Client: The target is a cupin domain-containing protein from Bacillales, possibly just one domain of it: MNNFAAVVTNSEIPVHKEDWGTLQWLISGRGGTSETMTIGRVTFNPGRGNPQHMHPNCTEVLHVVSGVIRHTLPGGEMVVMNPGDSIVIPQGVWHHAENMQDTEAVVMVVFDSAWRDTIGESVEMGQS
The starting binder is a nanobody, with residues numbered sequentially along each chain rather than by an antibody scheme: QVQLQESGGGLVQAGGSLRLSCAASGSISSKYFMGWYRQAPGKEREFVAGIFSSDKAVYADSVKGRFTISRDNAKNTVYLQMNSLKPEDTAVYYCAVFLLKPARGGSVYWIVDKYWGQGTQVTVSS

Computed backbone of the complex, before any changes:
């Protein structure tokens, strides 16, 4: 109710580092800046991708800002996405993205929930 | 190892109701997500509803207000009450159980194992 902020300054946004890239949650319930949505900025290191995962409680939109990625389609195929391209990932759909180039890729993600649940497929469990 | 047994599918007129159940047996961890996906002919499997072992229920937008998921914690059984059924709900409904390990610090979980039922047909005639 009183969580609206007029401007969220980028310097105030923590960077969460992963071995494949970074995540920043620009607008979120945890950040106190929305009760209804999450907006994130995700980077992919050259040649890296995030783990397969799904969001049981919300829909995701992914929009490519810079670089070129491959992203999961229904049926397990991957599609190339260029800057300016967007995809809708329905609730509960397993997906991931891969940066197939030797430069950083940057995407924005939007969720129709302020609090996104994430269930990740454990790649470590399938690798012996 | 977990085995799943679905029941409750069938043929129903539009506007009618069905109740699906999914009984899980075997070694089930304290953290899990259990629910249903569905697949209509020529379409990809899509999420319908699920419930965490904490009793947090989540629903796809297309079924909110019409379907209710519930859990019988004594029997490791999950129910999907499907009301106000539409022809678009026609599909094979698959029970799923994801055994989970929480990631540090939040609502992120990693799947330890996942199990699928054999599927039960739901047909809604107009």
């Amino acid at each position: 109710m009183n969580n609206f902020a007029a401007v969220v300054t980028n310097s105030e946004i923590p960077v969460h580092k992963e071995d494949w890239g970074t995540l920043q949650w620009l607008i979120s319930g945890r950040g106190g800046t929305s009760e209804t949505m999450t907006i994130g900025r995700v980077t992919f290191n050259p040649g890296r991708g995030n783990p397969q995962h799904m969001h049981p409680n919300c829909t995701e939109v992914l929009h490519v800002v810079s670089g070129v990625i491959r992203h999961t389609l229904p049926g397990g195929e991957m599609v190339v996405m260029n800057p300016g391209d967007s995809i809708v990932i329905p609730q509960g759909v397993w997906h991931h993205a891969e940066n197939m180039q030797d430069t950083e890729a940057v995407v924005m993600v939007v969720f129709d929930s302020a609090w996104r649940d994430t269930i990740g497929e454990s790649v470590e469990m399938g690798q012996s | 190892q977990v085995q799943l047994q679905e029941s409750g599918g069938g043929l129903v007129q539009a506007g009618g109701s069905l109740r699906l159940s999914c009984a899980a047996s075997g070694s089930i961890s304290s953290k899990y997500f259990m629910g249903w996906y569905r697949q209509a002919p020529g379409k990809e499997r899509e999420f319908v509803a699920g419930i965490f072992s904490s009793d947090k229920a989540v629903y796809a937008d297309s079924v909110k207000g019409r379907f209710t998921i519930s859990r019988d914690n004594a029997k490791n059984t999950v129910y999907l009450q499907m009301n106000s059924l539409k022809p678009e709900d026609t599909a094979v409904y698959y029970c799923a159980v994801f055994l989970l390990k929480p990631a540090r610090g939040g609502s992120v979980y990693w799947i330890v194992d996942k199990y699928w039922g054999q599927g039960t047909q739901v047909t809604v005639s107009s």
Where do they meet?

Consultant: Mostly at target loops, around M54, P56, Q91 and W94, and at the target strand from T118 to G120, flanked by acidic D117 and E121. The nanobody brings all three CDRs and part of its framework. All structures and outcomes here are computed, not measured, and may be mistaken.

Client: In the binder, V58 of CDR2 rests against target P56 and N57, and S107 of CDR3 makes a backbone hydrogen bond with target T118. Is V58N+S107G harmful or helpful to the complex?

Consultant: Helpful, by prediction, so this becomes the working design. Both positions keep their contacts, and the backbone of binder G106 gains a hydrogen bond to target R30. Glycine may let the loop settle more easily, though neither mutation can be credited alone.

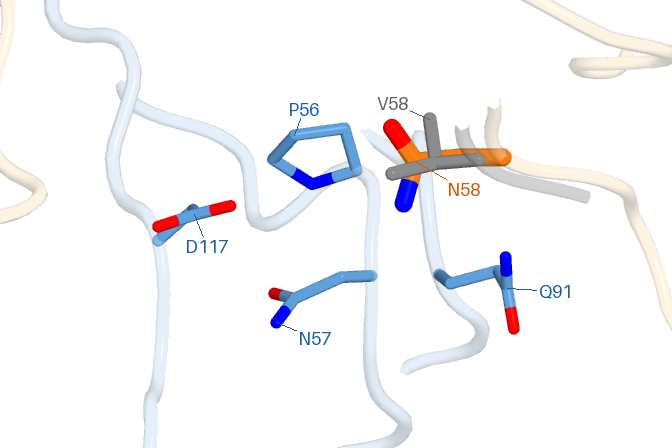
V58N near target P56, N57, Q91 and D117, with the old side chain gray, the new one orange and target residues blue. Only one of the repeated predictions is pictured each time, with dashes for its possible hydrogen bonds; the text follows the consensus of the predictions, so the two can differ.

Client: Binder A57, in CDR2, has no lasting contact with the target. Does A57T do anything to binding at all?

Consultant: Yes, it is predicted to weaken it, so alanine stays. Threonine makes no lasting contact either, which leaves the loss unexplained.

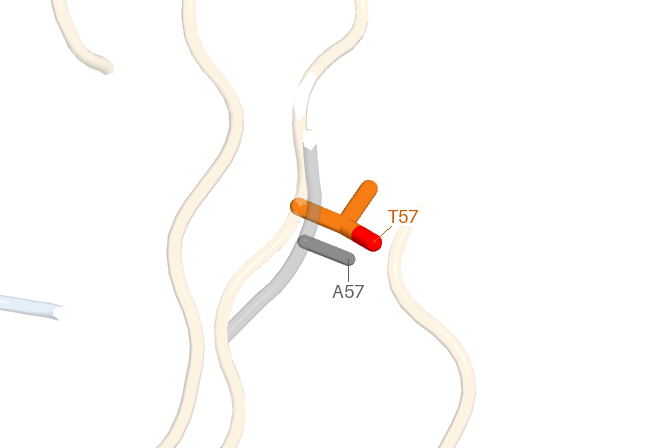
A57T, with no target residue near enough to draw.

Client: Its neighbor K56 forms a salt bridge with target D117. Would K56L tighten or loosen the grip?

Consultant: Loosen it, in the model, and lysine is kept. Leucine only grazes D117. Binder K114 gains contact with target W94 and E121, but that apparently cannot make up for the lost charge pair.

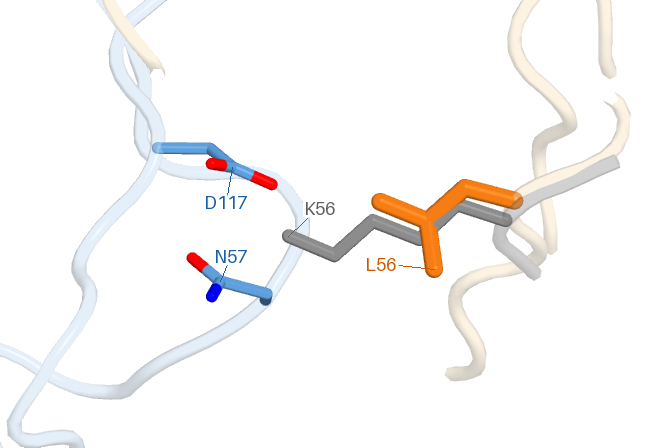
K56L beside target N57 and D117.

Client: F52 in CDR2 lies against target P56 and I119. In CDR3, I111 touches target W94 and I119 and bonds backbone to backbone with G120, while K114 pairs with target E121. Say what F52E+I111F+K114E does to the interaction.

Consultant: It loosens the predicted interaction greatly and is dropped. The binder shifts, positions 111 and 114 disengage, and the hydrogen bonds to target R30 and from G107 to T118 disappear. E52 lands near target D117, so repulsion probably contributes, though the blame cannot be divided.

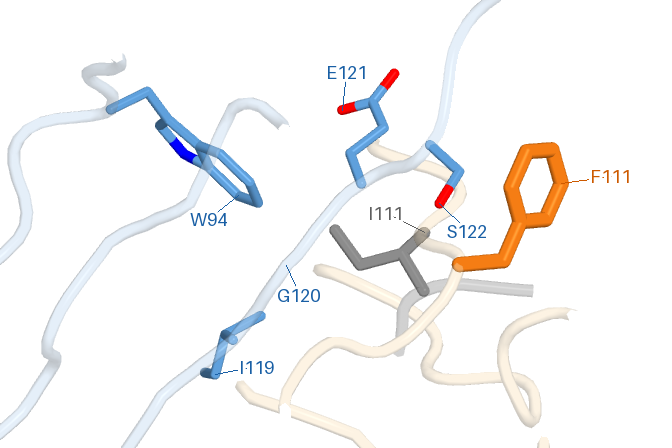
I111F with target W94, I119, G120, E121 and S122.

Client: G106 in CDR3 has that backbone bond to target R30. If the G106K variant were made, would it lose grip?

Consultant: No, its grip is expected to stay about the same, and the working design is unchanged. Lysine gives up the R30 bond and leans on target W115 instead, perhaps an even trade.

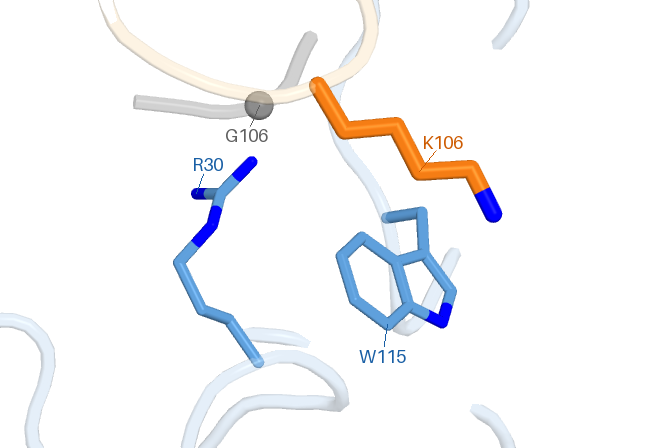
G106K near target R30 and W115.

Client: Also in CDR3, K101 brushes target M125, V108 rests on target T118, and V112 has no stable contact. Which direction does binding move with K101R+V108T+V112T?

Consultant: Upward, in the prediction, making this the working design. R101 has no persistent contact, T108 stays against T118, and T112 just reaches M125. Those small changes do not explain the gain. Threonine may suit partly exposed positions better than valine, but no mutation is isolated.

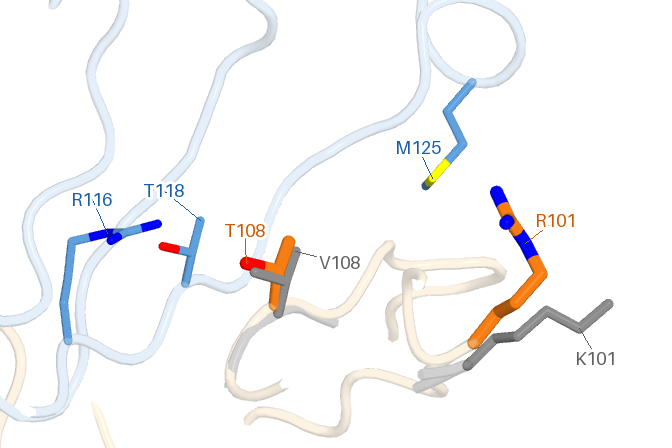
V108T and K101R with target R116, T118 and M125.

Client: Binder K114 now touches target M125 as well as forming its salt bridge with E121. Is K114V harmful or helpful?

Consultant: Very harmful, according to the model, so it is set aside. Valine loses both partners, and extra contact between binder I111 and target G120 does not compensate. The position seems to need lysine's reach, its charge, or both.

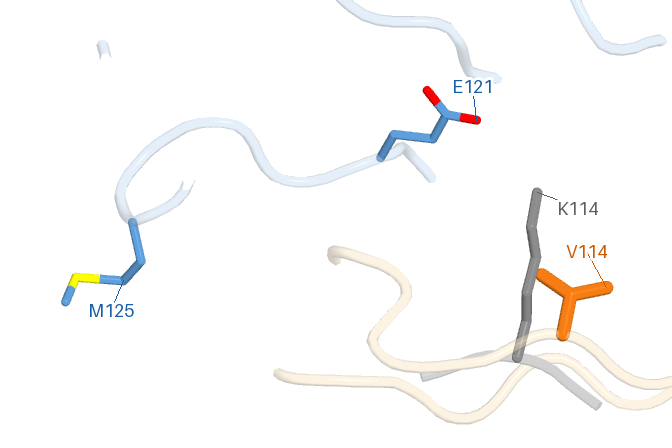
K114V with target E121 and M125.

Client: In CDR2, F52 covers target P56 and I119, and the backbone of Y59 hydrogen-bonds to target Q91. Does F52V+Y59T do anything to binding?

Consultant: Yes, predicted binding weakens sharply, and neither mutation is kept. The smaller residues scarcely reach those partners, and binder K56 loses its salt bridge with target D117. Removing both rings plausibly leaves CDR2 poorly seated, though their separate shares are unknown.

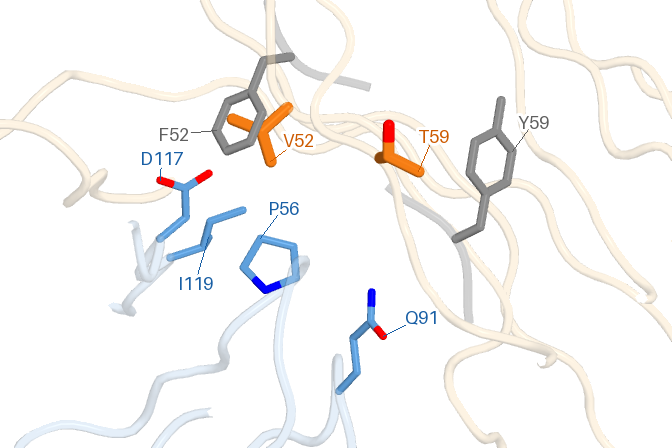
F52V and Y59T with target P56, Q91, D117 and I119.

Client: Take binder F52 on target P56 and I119 again, with G107 bonded to the T118 backbone and K114 against E121 and M125. Would F52R+G107N+K114Y tighten or loosen the grip?

Consultant: Loosen it greatly, by prediction, so the working design stands. R52 forms a salt bridge with target D117, and N107 hydrogen-bonds to D117 while holding T118. However, Y114 touches E121 without a charge pair, binder F33 leaves target P56, and the R30 bond goes. The new polar contacts appear to be worth less than the packing and pairing given up.

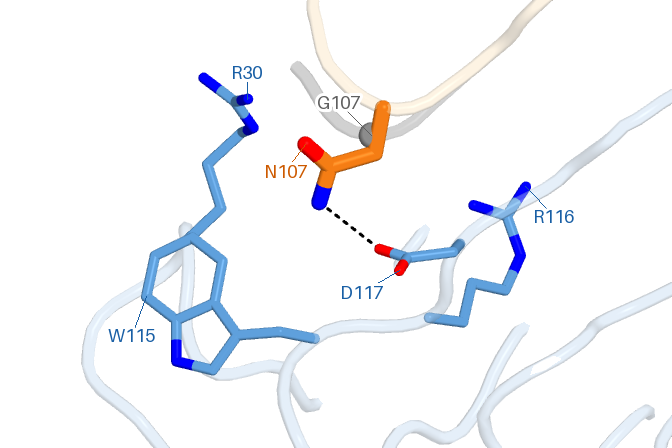
G107N among target R30, W115, R116 and D117.

Client: Binder I111 sits against target W94, I119 and M125, with its backbone bonded to G120. Say what I111K does to the interaction.

Consultant: Nothing notable; the predicted strength holds, and isoleucine stays for now. The geometry does move, though. K111 only skims target E121, and binder G107 and Y109 lose their bonds to T118. Binder T112 takes over contact with W94 and G120, and K114 also meets W94, which may offset the losses.

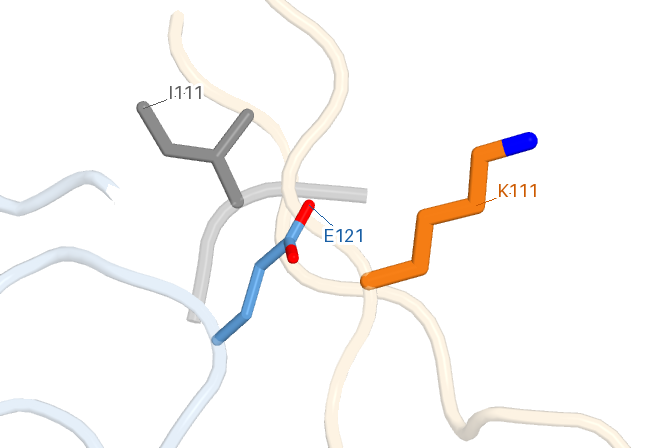
I111K near target E121, with the old binder laid onto the new pose.

Client: Starting from that same isoleucine and its contacts, if the I111V variant were made, would it lose grip?

Consultant: No, its modelled grip tightens, and it becomes the working design. Valine keeps target W94 and the G120 bond, exchanging I119 and M125 for E121. Binder K114 also settles against W94, although the R30 bond is lost and binder T108 eases off T118. One less carbon may leave room for a better fit around the tryptophan.

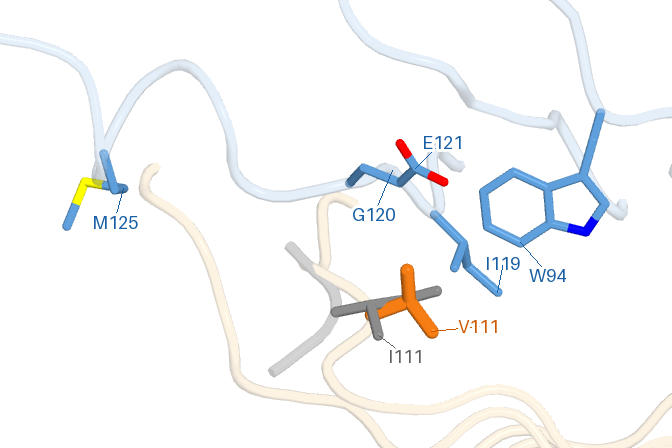
I111V with target W94, I119, G120, E121 and M125.

Client: So binder T108 just brushes target T118, while V111 holds W94, E121 and the G120 backbone. Which direction does binding move with T108Y+V111W?

Consultant: Steeply downward in the prediction, and the variant is discarded. The model finds no reliable placement for the binder, so there are no contacts to interpret. Crowding at 111 is plausible, but the tyrosine could also be responsible.

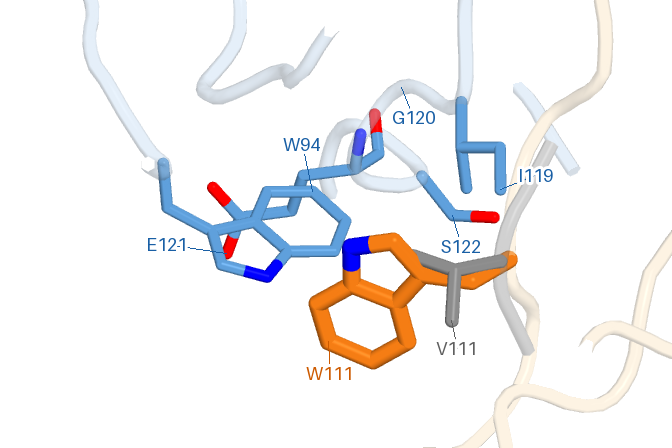
V111W with target W94, I119, G120, E121 and S122.

Client: Binder K114 now lies along target W94 while pairing with E121. Is K114F harmful or helpful?

Consultant: Harmful, as computed, so lysine remains. Phenylalanine keeps the W94 contact but cannot form the salt bridge, and binder V111 loses touch with E121. Packing alone seems insufficient here.

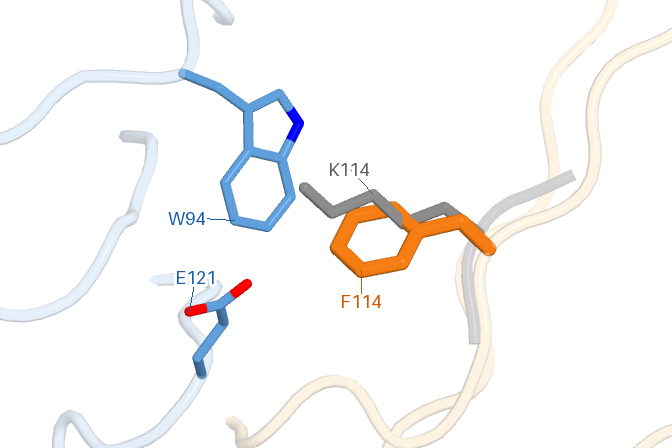
K114F beside target W94 and E121.

Client: Binder N58 rests on target P56 and N57, R101 grazes M125, and Y109 in CDR3 makes backbone bonds with T118 and G120. Does N58P+R101I+Y109V do anything to binding?

Consultant: Yes, it is expected to weaken it, and it is not carried forward. P58 and V109 preserve the old contacts, while I101 has no stable partner. Binder L100 comes away from target I119, which could matter, but other contacts form and the cause is unclear.

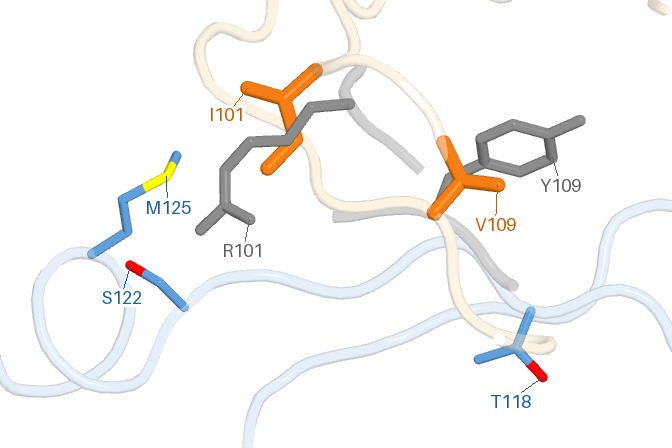
Y109V and R101I with target T118, S122 and M125.

Client: With those same contacts at binder N58 and Y109, would N58K+Y109T tighten or loosen the grip?

Consultant: Loosen it a great deal, the model suggests, so both are left out. K58 adds a salt bridge with target D117, and T109 keeps its backbone bonds. Yet binder L100 again leaves I119, and G107 loses its T118 bond. Tyrosine may help brace CDR3, though it is never replaced on its own.

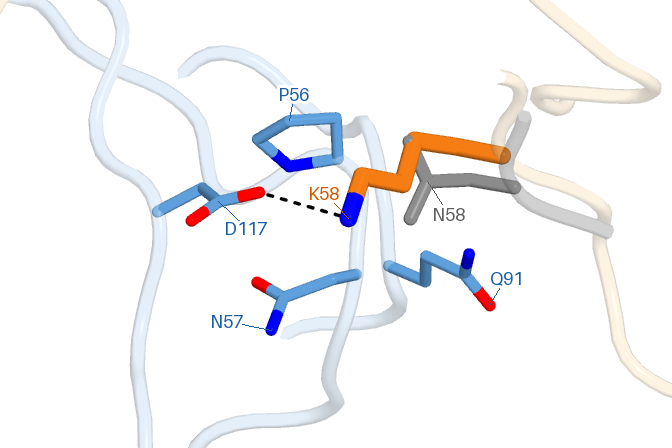
N58K near target P56, N57, Q91 and D117.

Client: Say what N58G alone does to the interaction, given that the asparagine sits on target P56 and N57.

Consultant: It loosens the computed interaction severely, and asparagine stays. Glycine hardly touches either residue. Other contacts rearrange, with binder F47 reaching target P56 and Y37 no longer pressing on G92. A side chain at 58 probably fills space against this target loop, and glycine may also make CDR2 floppier.

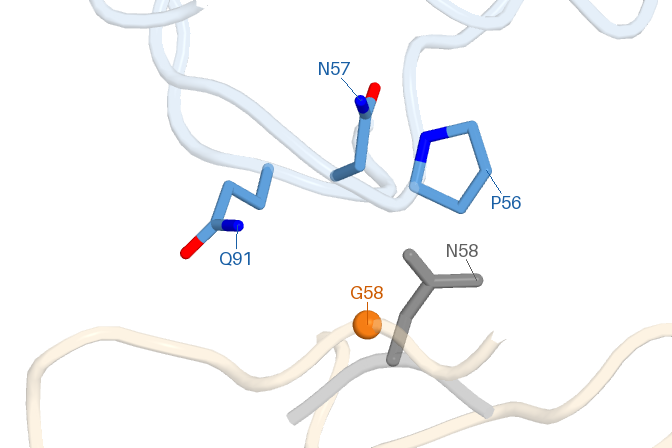
N58G with target P56, N57 and Q91.

Client: Binder G107 has its backbone bond to target T118. If the G107P variant were made, would it lose grip?

Consultant: No, the predicted grip is about the same, and glycine is retained. Proline loses the bond and lightly touches target R30, R116, D117 and T118, while binder K114 gains contact with E121. That bond seems dispensable, or else proline's rigidity compensates.

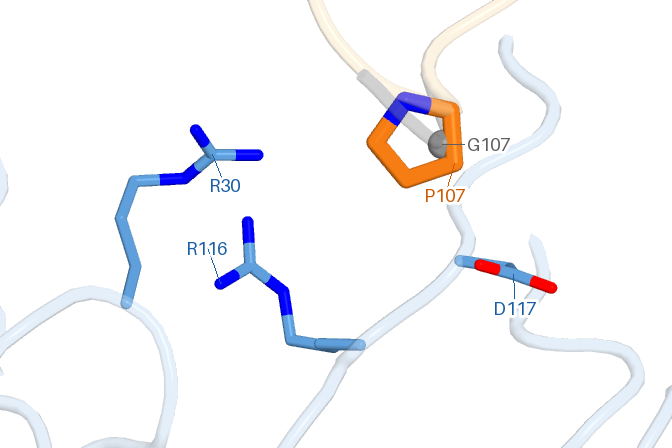
G107P near target R30, R116 and D117.

Client: Which design comes out best overall?

Consultant: The one carrying V58N+K101R+S107G+V108T+I111V+V112T, predicted to bind far better than the start, with a confidently modelled interface: QVQLQESGGGLVQAGGSLRLSCAASGSISSKYFMGWYRQAPGKEREFVAGIFSSDKANYADSVKGRFTISRDNAKNTVYLQMNSLKPEDTAVYYCAVFLLRPARGGGTYWVTDKYWGQGTQVTVSS

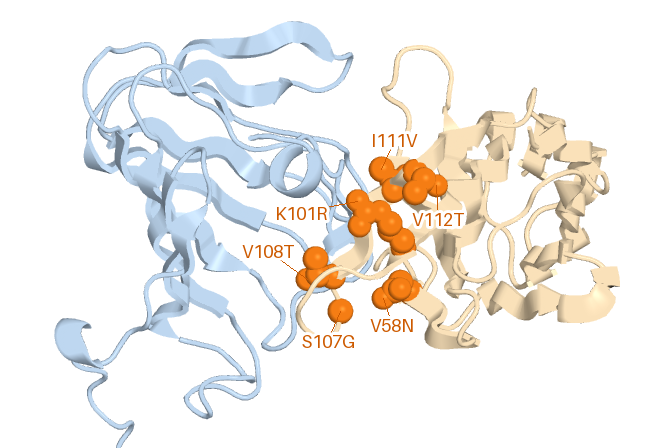
The whole final complex, with the target pale blue, the binder pale orange and side chains that differ from the start as orange spheres.

Client: What does this target want from a binder?

Consultant: The predictions favor hydrophobic cover over target M54, P56, W94 and I119, supplied by binder F33, F52, F98 and L100. They also favor a CDR3 running along the target strand, with the backbones of Y109 and V111 bonded to T118 and G120. Binder Y37, E44, F47 and Y59 hold the target loops at P74, G75, Q91 and G92, though only Y59 is varied, and never alone.

Single mutations support lysine at binder 56 and 114, facing target D117 and E121, compact valine at 111, alanine at 57, and a side chain such as asparagine at 58. Positions 106 and 107 tolerate some change.

The predictions disfavor removing either lysine or stripping 58 to glycine. On the less certain evidence of combined mutations, they also argue against replacing F52 or Y109, putting large rings at 111, or introducing acids near the target's own. An extra salt bridge to D117 is no guarantee of better predicted binding when the surrounding fit suffers.